# A minibinder for the B3 domain protein At1g16640

The starting design is a helical, 67-residue minibinder modelled against a sheet of the B3 domain-containing protein At1g16640 from Arabidopsis thaliana.

Target: MADTGEVQFMKPFISEKSSKSLEIPLGFNEYFPAPFPITVDLLDYSGRSWTVRMKKRGEKVFLTVGWENFVKDNNLEDGKYLQFIYDRDRTFYVIIYGHNMCSEYRDFPQVAVEVDDYENGEEEEDGDDQDKHQ

Starting design: NNYISQYDFLLILAATVRELKQQGDYRAKNIDRVTDKHARQNGLSPAITEKLRRPAHKRMAVVKARQ

Structure prediction before any mutation:
């Protein structure tokens, strides 16, 4: 497989449209492999995963069966934003951003993982000097 | 440094999983070896490296089960 970079998209969660299924942006279809993957896994930073069916209807692609479990388990509601990082195979890594106003699209908040086990979370904010791409 | 963005964390996890899939070696020792390699290449602290190992193992268990 020659492609090694991950590709991504962001979408607001709109409960009226996306509670039962999620439409993948049309510009994303070129990144799906052949043969088209019937299922994919959504994986979060803690290692939880959800298997969801991916269905192609013409040029549109939807996350269908299993998507509702992801919605329920993560308490998705209006104002949340989703970032999907696709490995070009069967994994979407997913980041959930807090209460973004989906109708405004103005800002995507920085997301940080606090990886300290203490209740203090991040004891020291020195990541700025580390450069994330080291 | 005990701070990393979810974005950077997941990109490093994705790179780790991608290499493991290319190798086809899903033994726990190799998962740790590849995880630690990517953590080192990205300057991650031991604490963040340990946090990275768990989802790597979880993901590779799923990958192996679907072979």
């Amino acid at each position: 497989m020659a492609d090694t970079g991950e590709v991504q998209f962001m979408k607001p969660f709109i409960s009226e449209k996306s509670s039962k299924s999620l439409e993948i942006p049309l510009g994303f279809n070129e990144y799906f492999p052949a043969p088209f993957p019937i299922t994919v896994d959504l994986l979060d930073y803690s290692g939880r995963s959800w298997t969801v069916r991916m269905k192609k209807r013409g040029e549109k692609v939807f996350l269908t069966v299993g998507w509702e479990n992801f919605v329920k388990d993560n308490n998705l509601e209006d104002g949340k934003y989703l970032q999907f990082i696709y490995d070009r195979d069967r994994t979407f890594y997913v980041i959930i951003y807090g209460h973004n106003m989906c109708s405004e699209y103005r800002d995507f908040p920085q997301v940080a993982v606090e990886v300290d086990d203490y209740e203090n979370g991040e004891e020291e904010e020195d990541g700025d000097d580390q450069d994330k791409h080291q | 440094n005990n701070y990393i963005s979810q974005y950077d964390f997941l990109l490093i996890l994705a790179a780790t999983v991608r290499e493991l899939k290319q190798q086809g070696d899903y033994r726990a020792k190799n998962i740790d070896r590849v995880t630690d390699k990517h953590a080192r290449q990205n300057g991650l602290s031991p604490a963040i490296t340990e946090k990275l190992r768990r989802p790597a193992h979880k993901r590779m268990a799923v990958v192996k089960a679907r072979q």

The binder's first helix lays Gln6, Tyr7, Phe9 and Leu10 across a patch formed by target Tyr45, Ile85, Tyr93 and Ile95, while its Arg18 pairs with target Glu6. From the third helix, Arg59 and Arg66 form salt bridges with target Asp41.

All structures are predictions, and each mutation's effect is inferred from the computed interface, not measured. Every design is compared with its parent, the best binder so far.

## The helical body

Problem: What does Ala28 to Ser do in the second helix?

Solution: Computed binding is about the same, so the parent stays. Neither side chain makes lasting contact with the target.

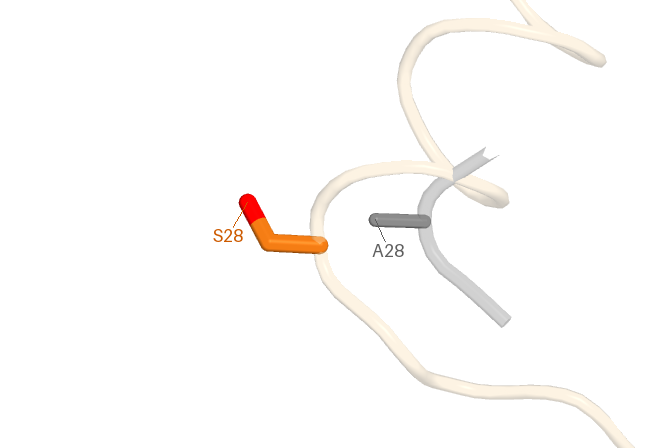
Ala28 to Ser, old side chain gray and new orange, with no target residue (otherwise blue) near enough to draw. Each close-up shows one of several predicted models, with close polar atoms joined by dashes; some don't hold up in repeat predictions, and the text doesn't count them.

Problem: How does Ala14 to Met fare in the first helix?

Solution: It is a far poorer predicted binder and is dropped. Alanine rests against target Glu6 and Tyr93. Methionine may be too long for that space, but the mutant cannot be placed reliably, so this is uncertain.

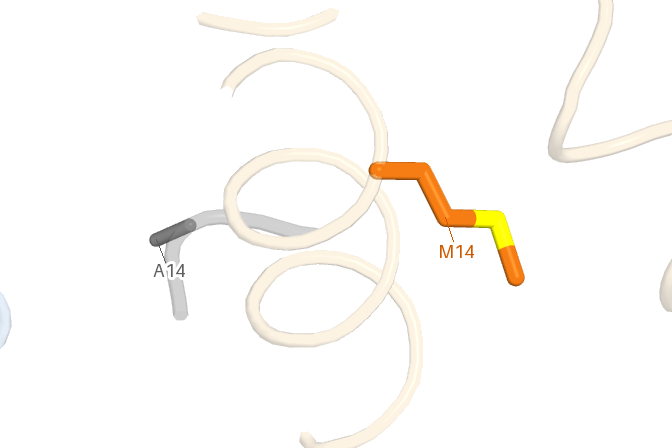
Ala14 to Met, parent overlaid on the new pose, with no target residue near enough to draw.

Problem: What follows from Thr35 to Val in the second helix with Lys51 to Gln in the third?

Solution: The pair is expected to enhance affinity, and this design becomes the parent. Lys51 lay against target Val115, whereas Gln51 hydrogen-bonds to the backbone of target Val111. The binder shifts, bringing its Gln6 onto target Phe108. Position 35 has no steady contact, but neither mutation can be credited alone.

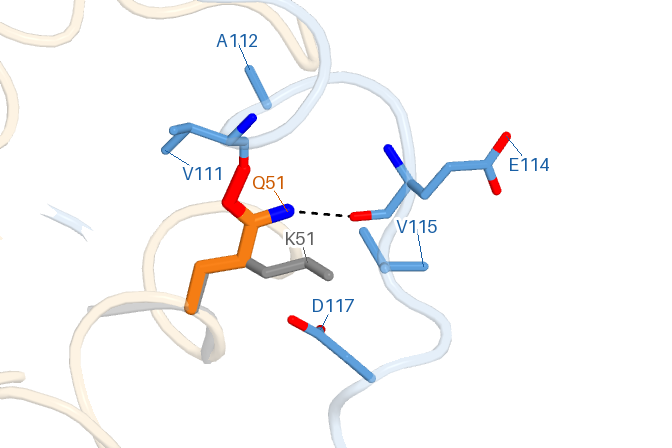
Lys51 to Gln near target Val111 and Val115, parent overlaid on the new pose.

## Around target Asp41

Problem: What happens with Val62 to Lys in the third helix?

Solution: Computed binding goes up slightly, and Lys62 is kept. Valine only grazes target Asp41. The longer, positively charged lysine forms a salt bridge with it and a hydrogen bond with target Thr51, which probably explains the gain.

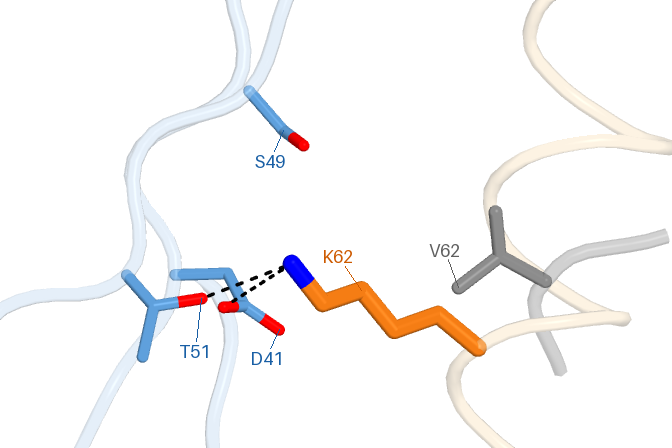
Val62 to Lys beside target Asp41, Ser49 and Thr51.

Problem: And Lys62 to Asn?

Solution: This is predicted to diminish binding slightly, so lysine stays. Short, neutral asparagine loses the salt bridge and hydrogen bond, suggesting that polarity without reach or charge is insufficient here.

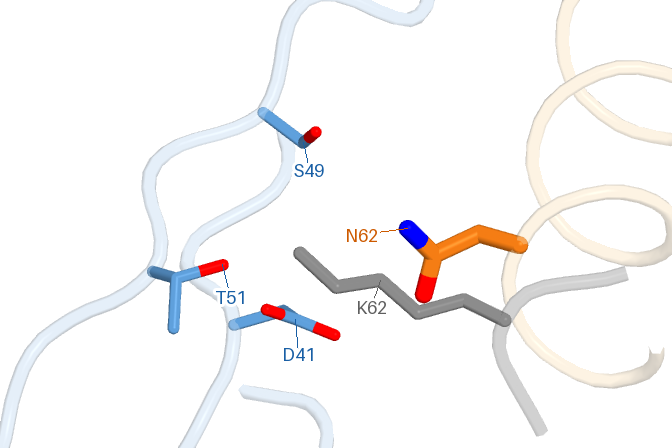
Lys62 to Asn beside target Asp41, Ser49 and Thr51.

## The first helix and the N-terminal loop

Problem: How does the first helix take Leu10 to Phe with Arg18 to His?

Solution: The design is expected to be a much weaker binder and is discarded. Phe10 keeps leucine's target partners Tyr45, Tyr93 and Ile95 and adds Asp44, Ile85 and Val94. His18 touches target Thr4 but lacks the salt bridge to Glu6, and the shifted binder loses packing against target Phe108. Either added bulk or lost charge could be responsible.

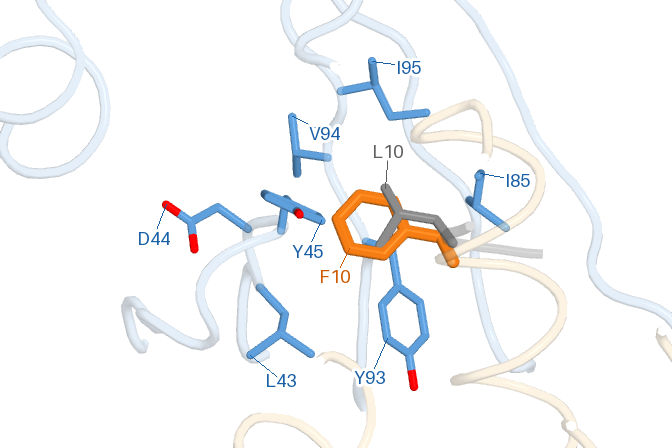
Leu10 to Phe among target Tyr45, Ile85, Tyr93 and Ile95.

Problem: What comes of Tyr7 to Trp together with Gly43 to Asn?

Solution: Computed binding goes down, and the parent stands. Trp7 still lies against target Gln8, Gln83, Ile85 and Ile95, but loses tyrosine's hydrogen bond to Gln8. That may matter, although replacing a flexible loop glycine away from the target could also contribute.

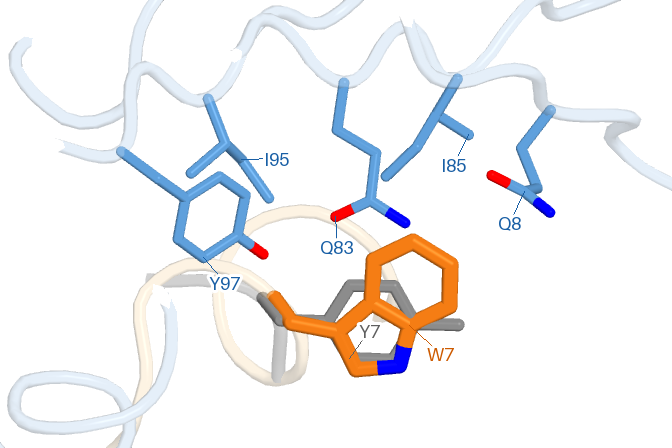
Tyr7 to Trp among target Gln8, Gln83, Ile85 and Ile95.

Problem: What do Asn1 to Gln and Asn2 to Asp do at the binder's tip?

Solution: Predicted affinity hardly moves, and neither is kept. Both previously free positions form backbone hydrogen bonds with target Val111. Losses elsewhere, including binder Leu11 leaving target Ile85, may cancel any benefit.

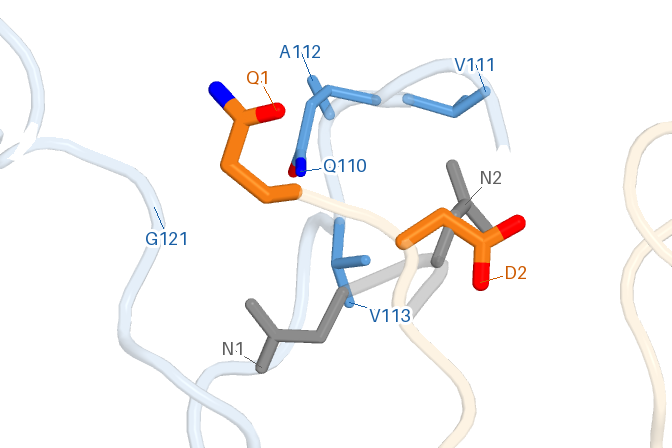
Asn1 to Gln and Asn2 to Asp near target Val111 and Val113, parent overlaid on the new pose.

Problem: How does Gln6 to Tyr fare alongside Pro55 to Thr in the third helix?

Solution: The pair is expected to reduce affinity and is dropped. Tyr6 keeps target Tyr45 and Phe108 but trades Ile95 for Tyr105 and Arg106. Thr55 settles against target Gly47, which proline only brushed. Losing Ile95 may outweigh these additions.

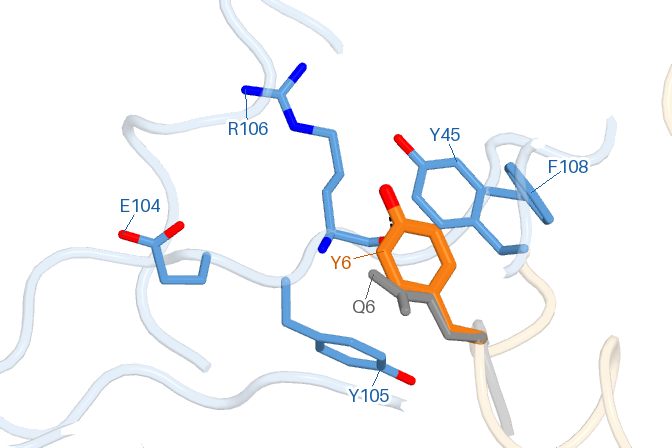
Gln6 to Tyr near target Tyr45, Tyr105, Arg106 and Phe108, parent overlaid on the new pose.

Problem: What about Arg18 to Asn with Lys58 to Tyr in the third helix?

Solution: Computed binding goes down sharply, so the parent stays. Asn18 offers target Glu6 a hydrogen bond in place of a salt bridge. Tyr58 lies against target Gly47 and Arg48 without lysine's hydrogen bond to the Gly47 backbone, and binder Leu10 leaves target Tyr45. Removing positive charges plausibly hurts against this acidic target.

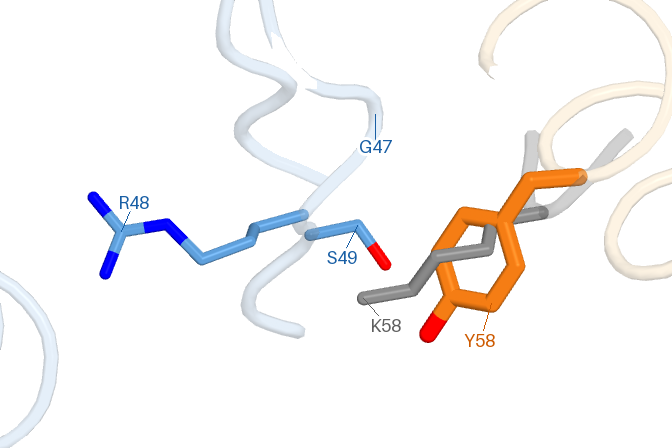
Lys58 to Tyr beside target Gly47, Arg48 and Ser49.

Problem: What results from Tyr3 to Trp with Arg18 to Tyr?

Solution: This design is a far poorer predicted binder and is set aside. In the parent, Tyr3 has no steady partner and Arg18 pairs with target Glu6. The new pose is too uncertain to interpret. Every design replacing Arg18 has suffered, though always with a second mutation present.

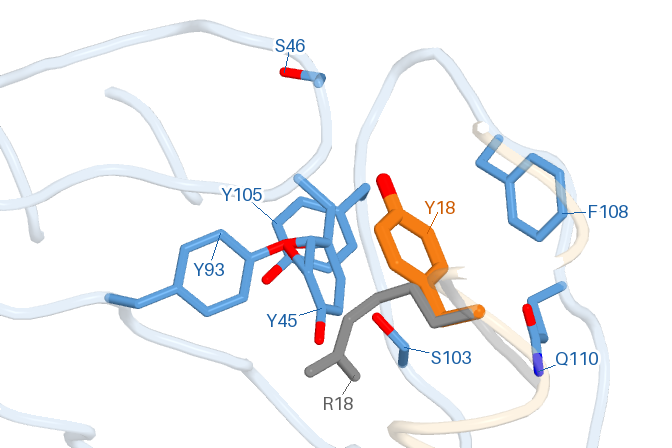
Arg18 to Tyr near target Tyr45, Tyr93 and Phe108, parent overlaid on the new pose.

Problem: What does Gln6 to Tyr do alone?

Solution: It is predicted to diminish binding greatly, so glutamine stays. Tyr6 hydrogen-bonds to the backbone of target Pro109 and Gln110 but again leaves Ile95, while binder Ile4 and Phe9 lose target Phe108. The ring seems to displace useful packing, and Thr55 may have softened that cost earlier.

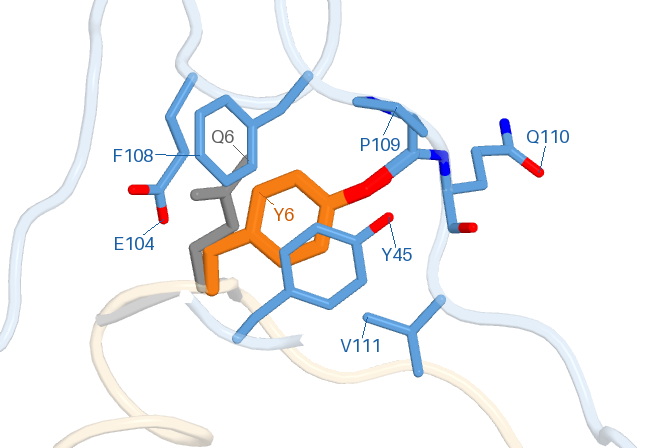
Gln6 to Tyr near target Tyr45, Phe108, Pro109 and Gln110, parent overlaid on the new pose.

Problem: How does Asn1 to Gln combine with Ala47 to Glu in the third helix?

Solution: Expected affinity is essentially unchanged, and the parent remains. Neither position holds the target before or after. Binder Ile4 and Gln6 gain hydrogen bonds, perhaps offsetting lost packing against target Phe108.

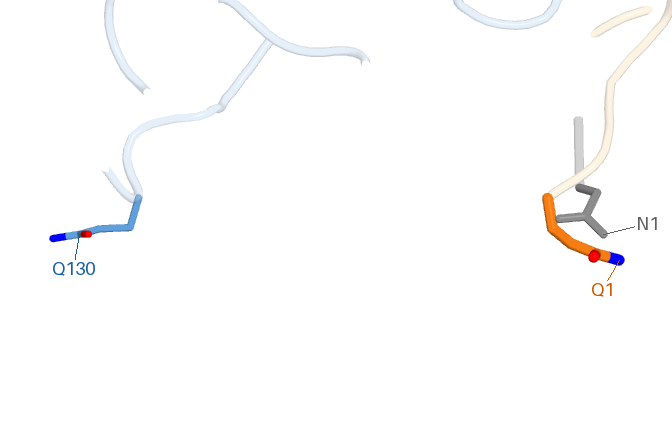
Asn1 to Gln near target Gln130.

Problem: What is the effect of Tyr3 to Leu?

Solution: Computed binding stays about level, and leucine is not adopted. Unlike tyrosine, it rests against target Asp107 and Gln110, while binder Gln6 leaves target Phe108. New contacts from this loop again appear to add little.

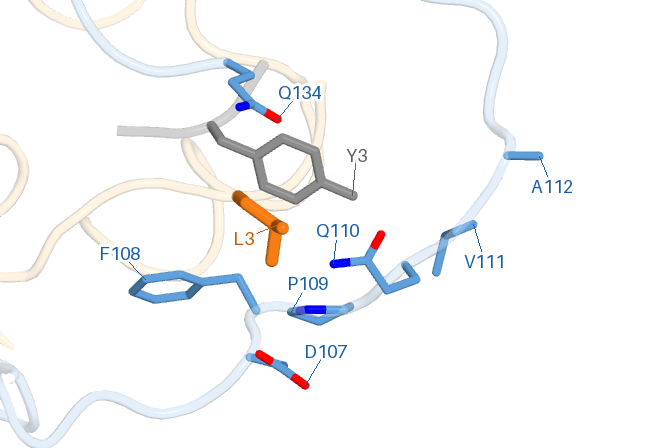
Tyr3 to Leu near target Asp107, Phe108 and Gln110.

## The target's sheet around Leu43 and Tyr45

Problem: How does the third helix respond to Pro55 to Ala with Arg59 to Tyr?

Solution: The design is a slightly better predicted binder and becomes the parent. Ala55 sits against target Ser46, whereas proline skimmed Tyr45 and Gly47. Tyr59 exchanges arginine's salt bridge to target Asp41 for a hydrogen bond, keeps Leu43 and trades Thr91 for Ser49. Binder Leu13 also reaches target Leu43. Alanine may suit the helix and the ring may suit the sheet, but their effects are not separated.

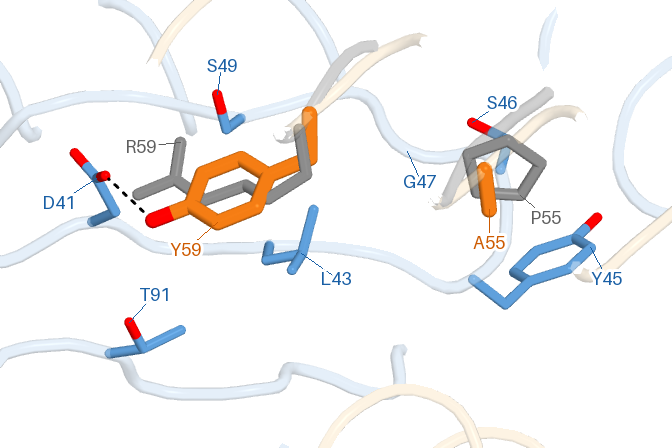
Pro55 to Ala and Arg59 to Tyr near target Asp41, Leu43, Ser46 and Ser49, parent overlaid on the new pose.

Problem: What follows from Phe9 to Ile with Gln51 to Thr?

Solution: Predicted binding is much the same, so neither is carried forward. Ile9 preserves phenylalanine's contacts with target Tyr45 and Phe108, suggesting that a ring is optional. Thr51 meets target Tyr45, whereas Gln51 in this parent only grazes target Phe108 and Ala112.

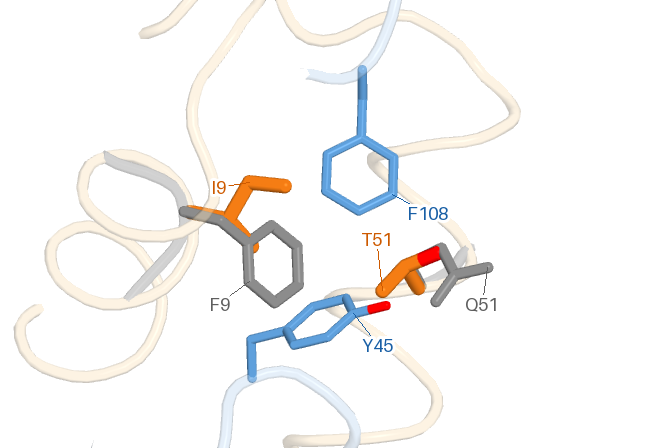
Phe9 to Ile and Gln51 to Thr beside target Tyr45 and Phe108, parent overlaid on the new pose.

## The whole interface

The best design carries Thr35 to Val, Lys51 to Gln, Pro55 to Ala, Arg59 to Tyr and Val62 to Lys. It has a confidently modelled interface and is expected to be a far stronger binder than the start.

Final design: NNYISQYDFLLILAATVRELKQQGDYRAKNIDRVVDKHARQNGLSPAITEQLRRAAHKYMAKVKARQ

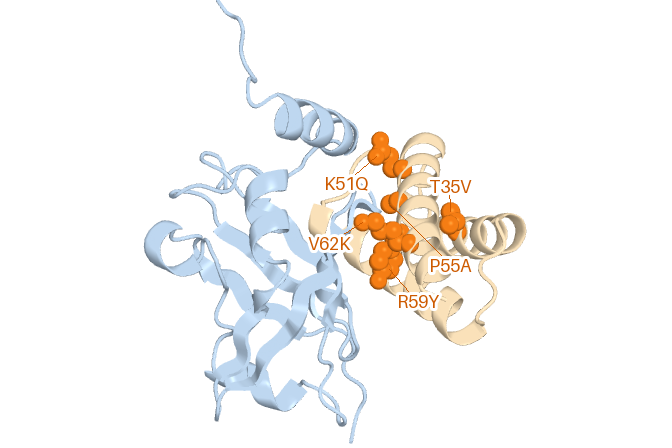
The final complex, target pale blue and binder pale orange, with side chains that differ from the start as orange spheres.

The predictions favor a first helix that fits closely over target Tyr45, Ile85, Tyr93 and Ile95: glutamine at 6, a hydrogen-bonding tyrosine at 7, a hydrophobic residue at 9, leucine at 10 and a small side chain at 14. They also favor keeping Arg18 opposite target Glu6.

On the third helix, they favor Ala55 with Tyr59, and long, positive side chains at 58, 62 and 66 along the target stretch from Asp41 to Thr51. In the final model, Arg66 holds the salt bridge to target Asp41, while Lys62 hydrogen-bonds to the backbone of target Ser49.

They disfavor added bulk at binder positions 6 and 14 and, on the weaker evidence of paired mutations, enlarging 7 or 10 or replacing Arg18. Extra contacts from the binder's N-terminal loop bring no clear predicted benefit.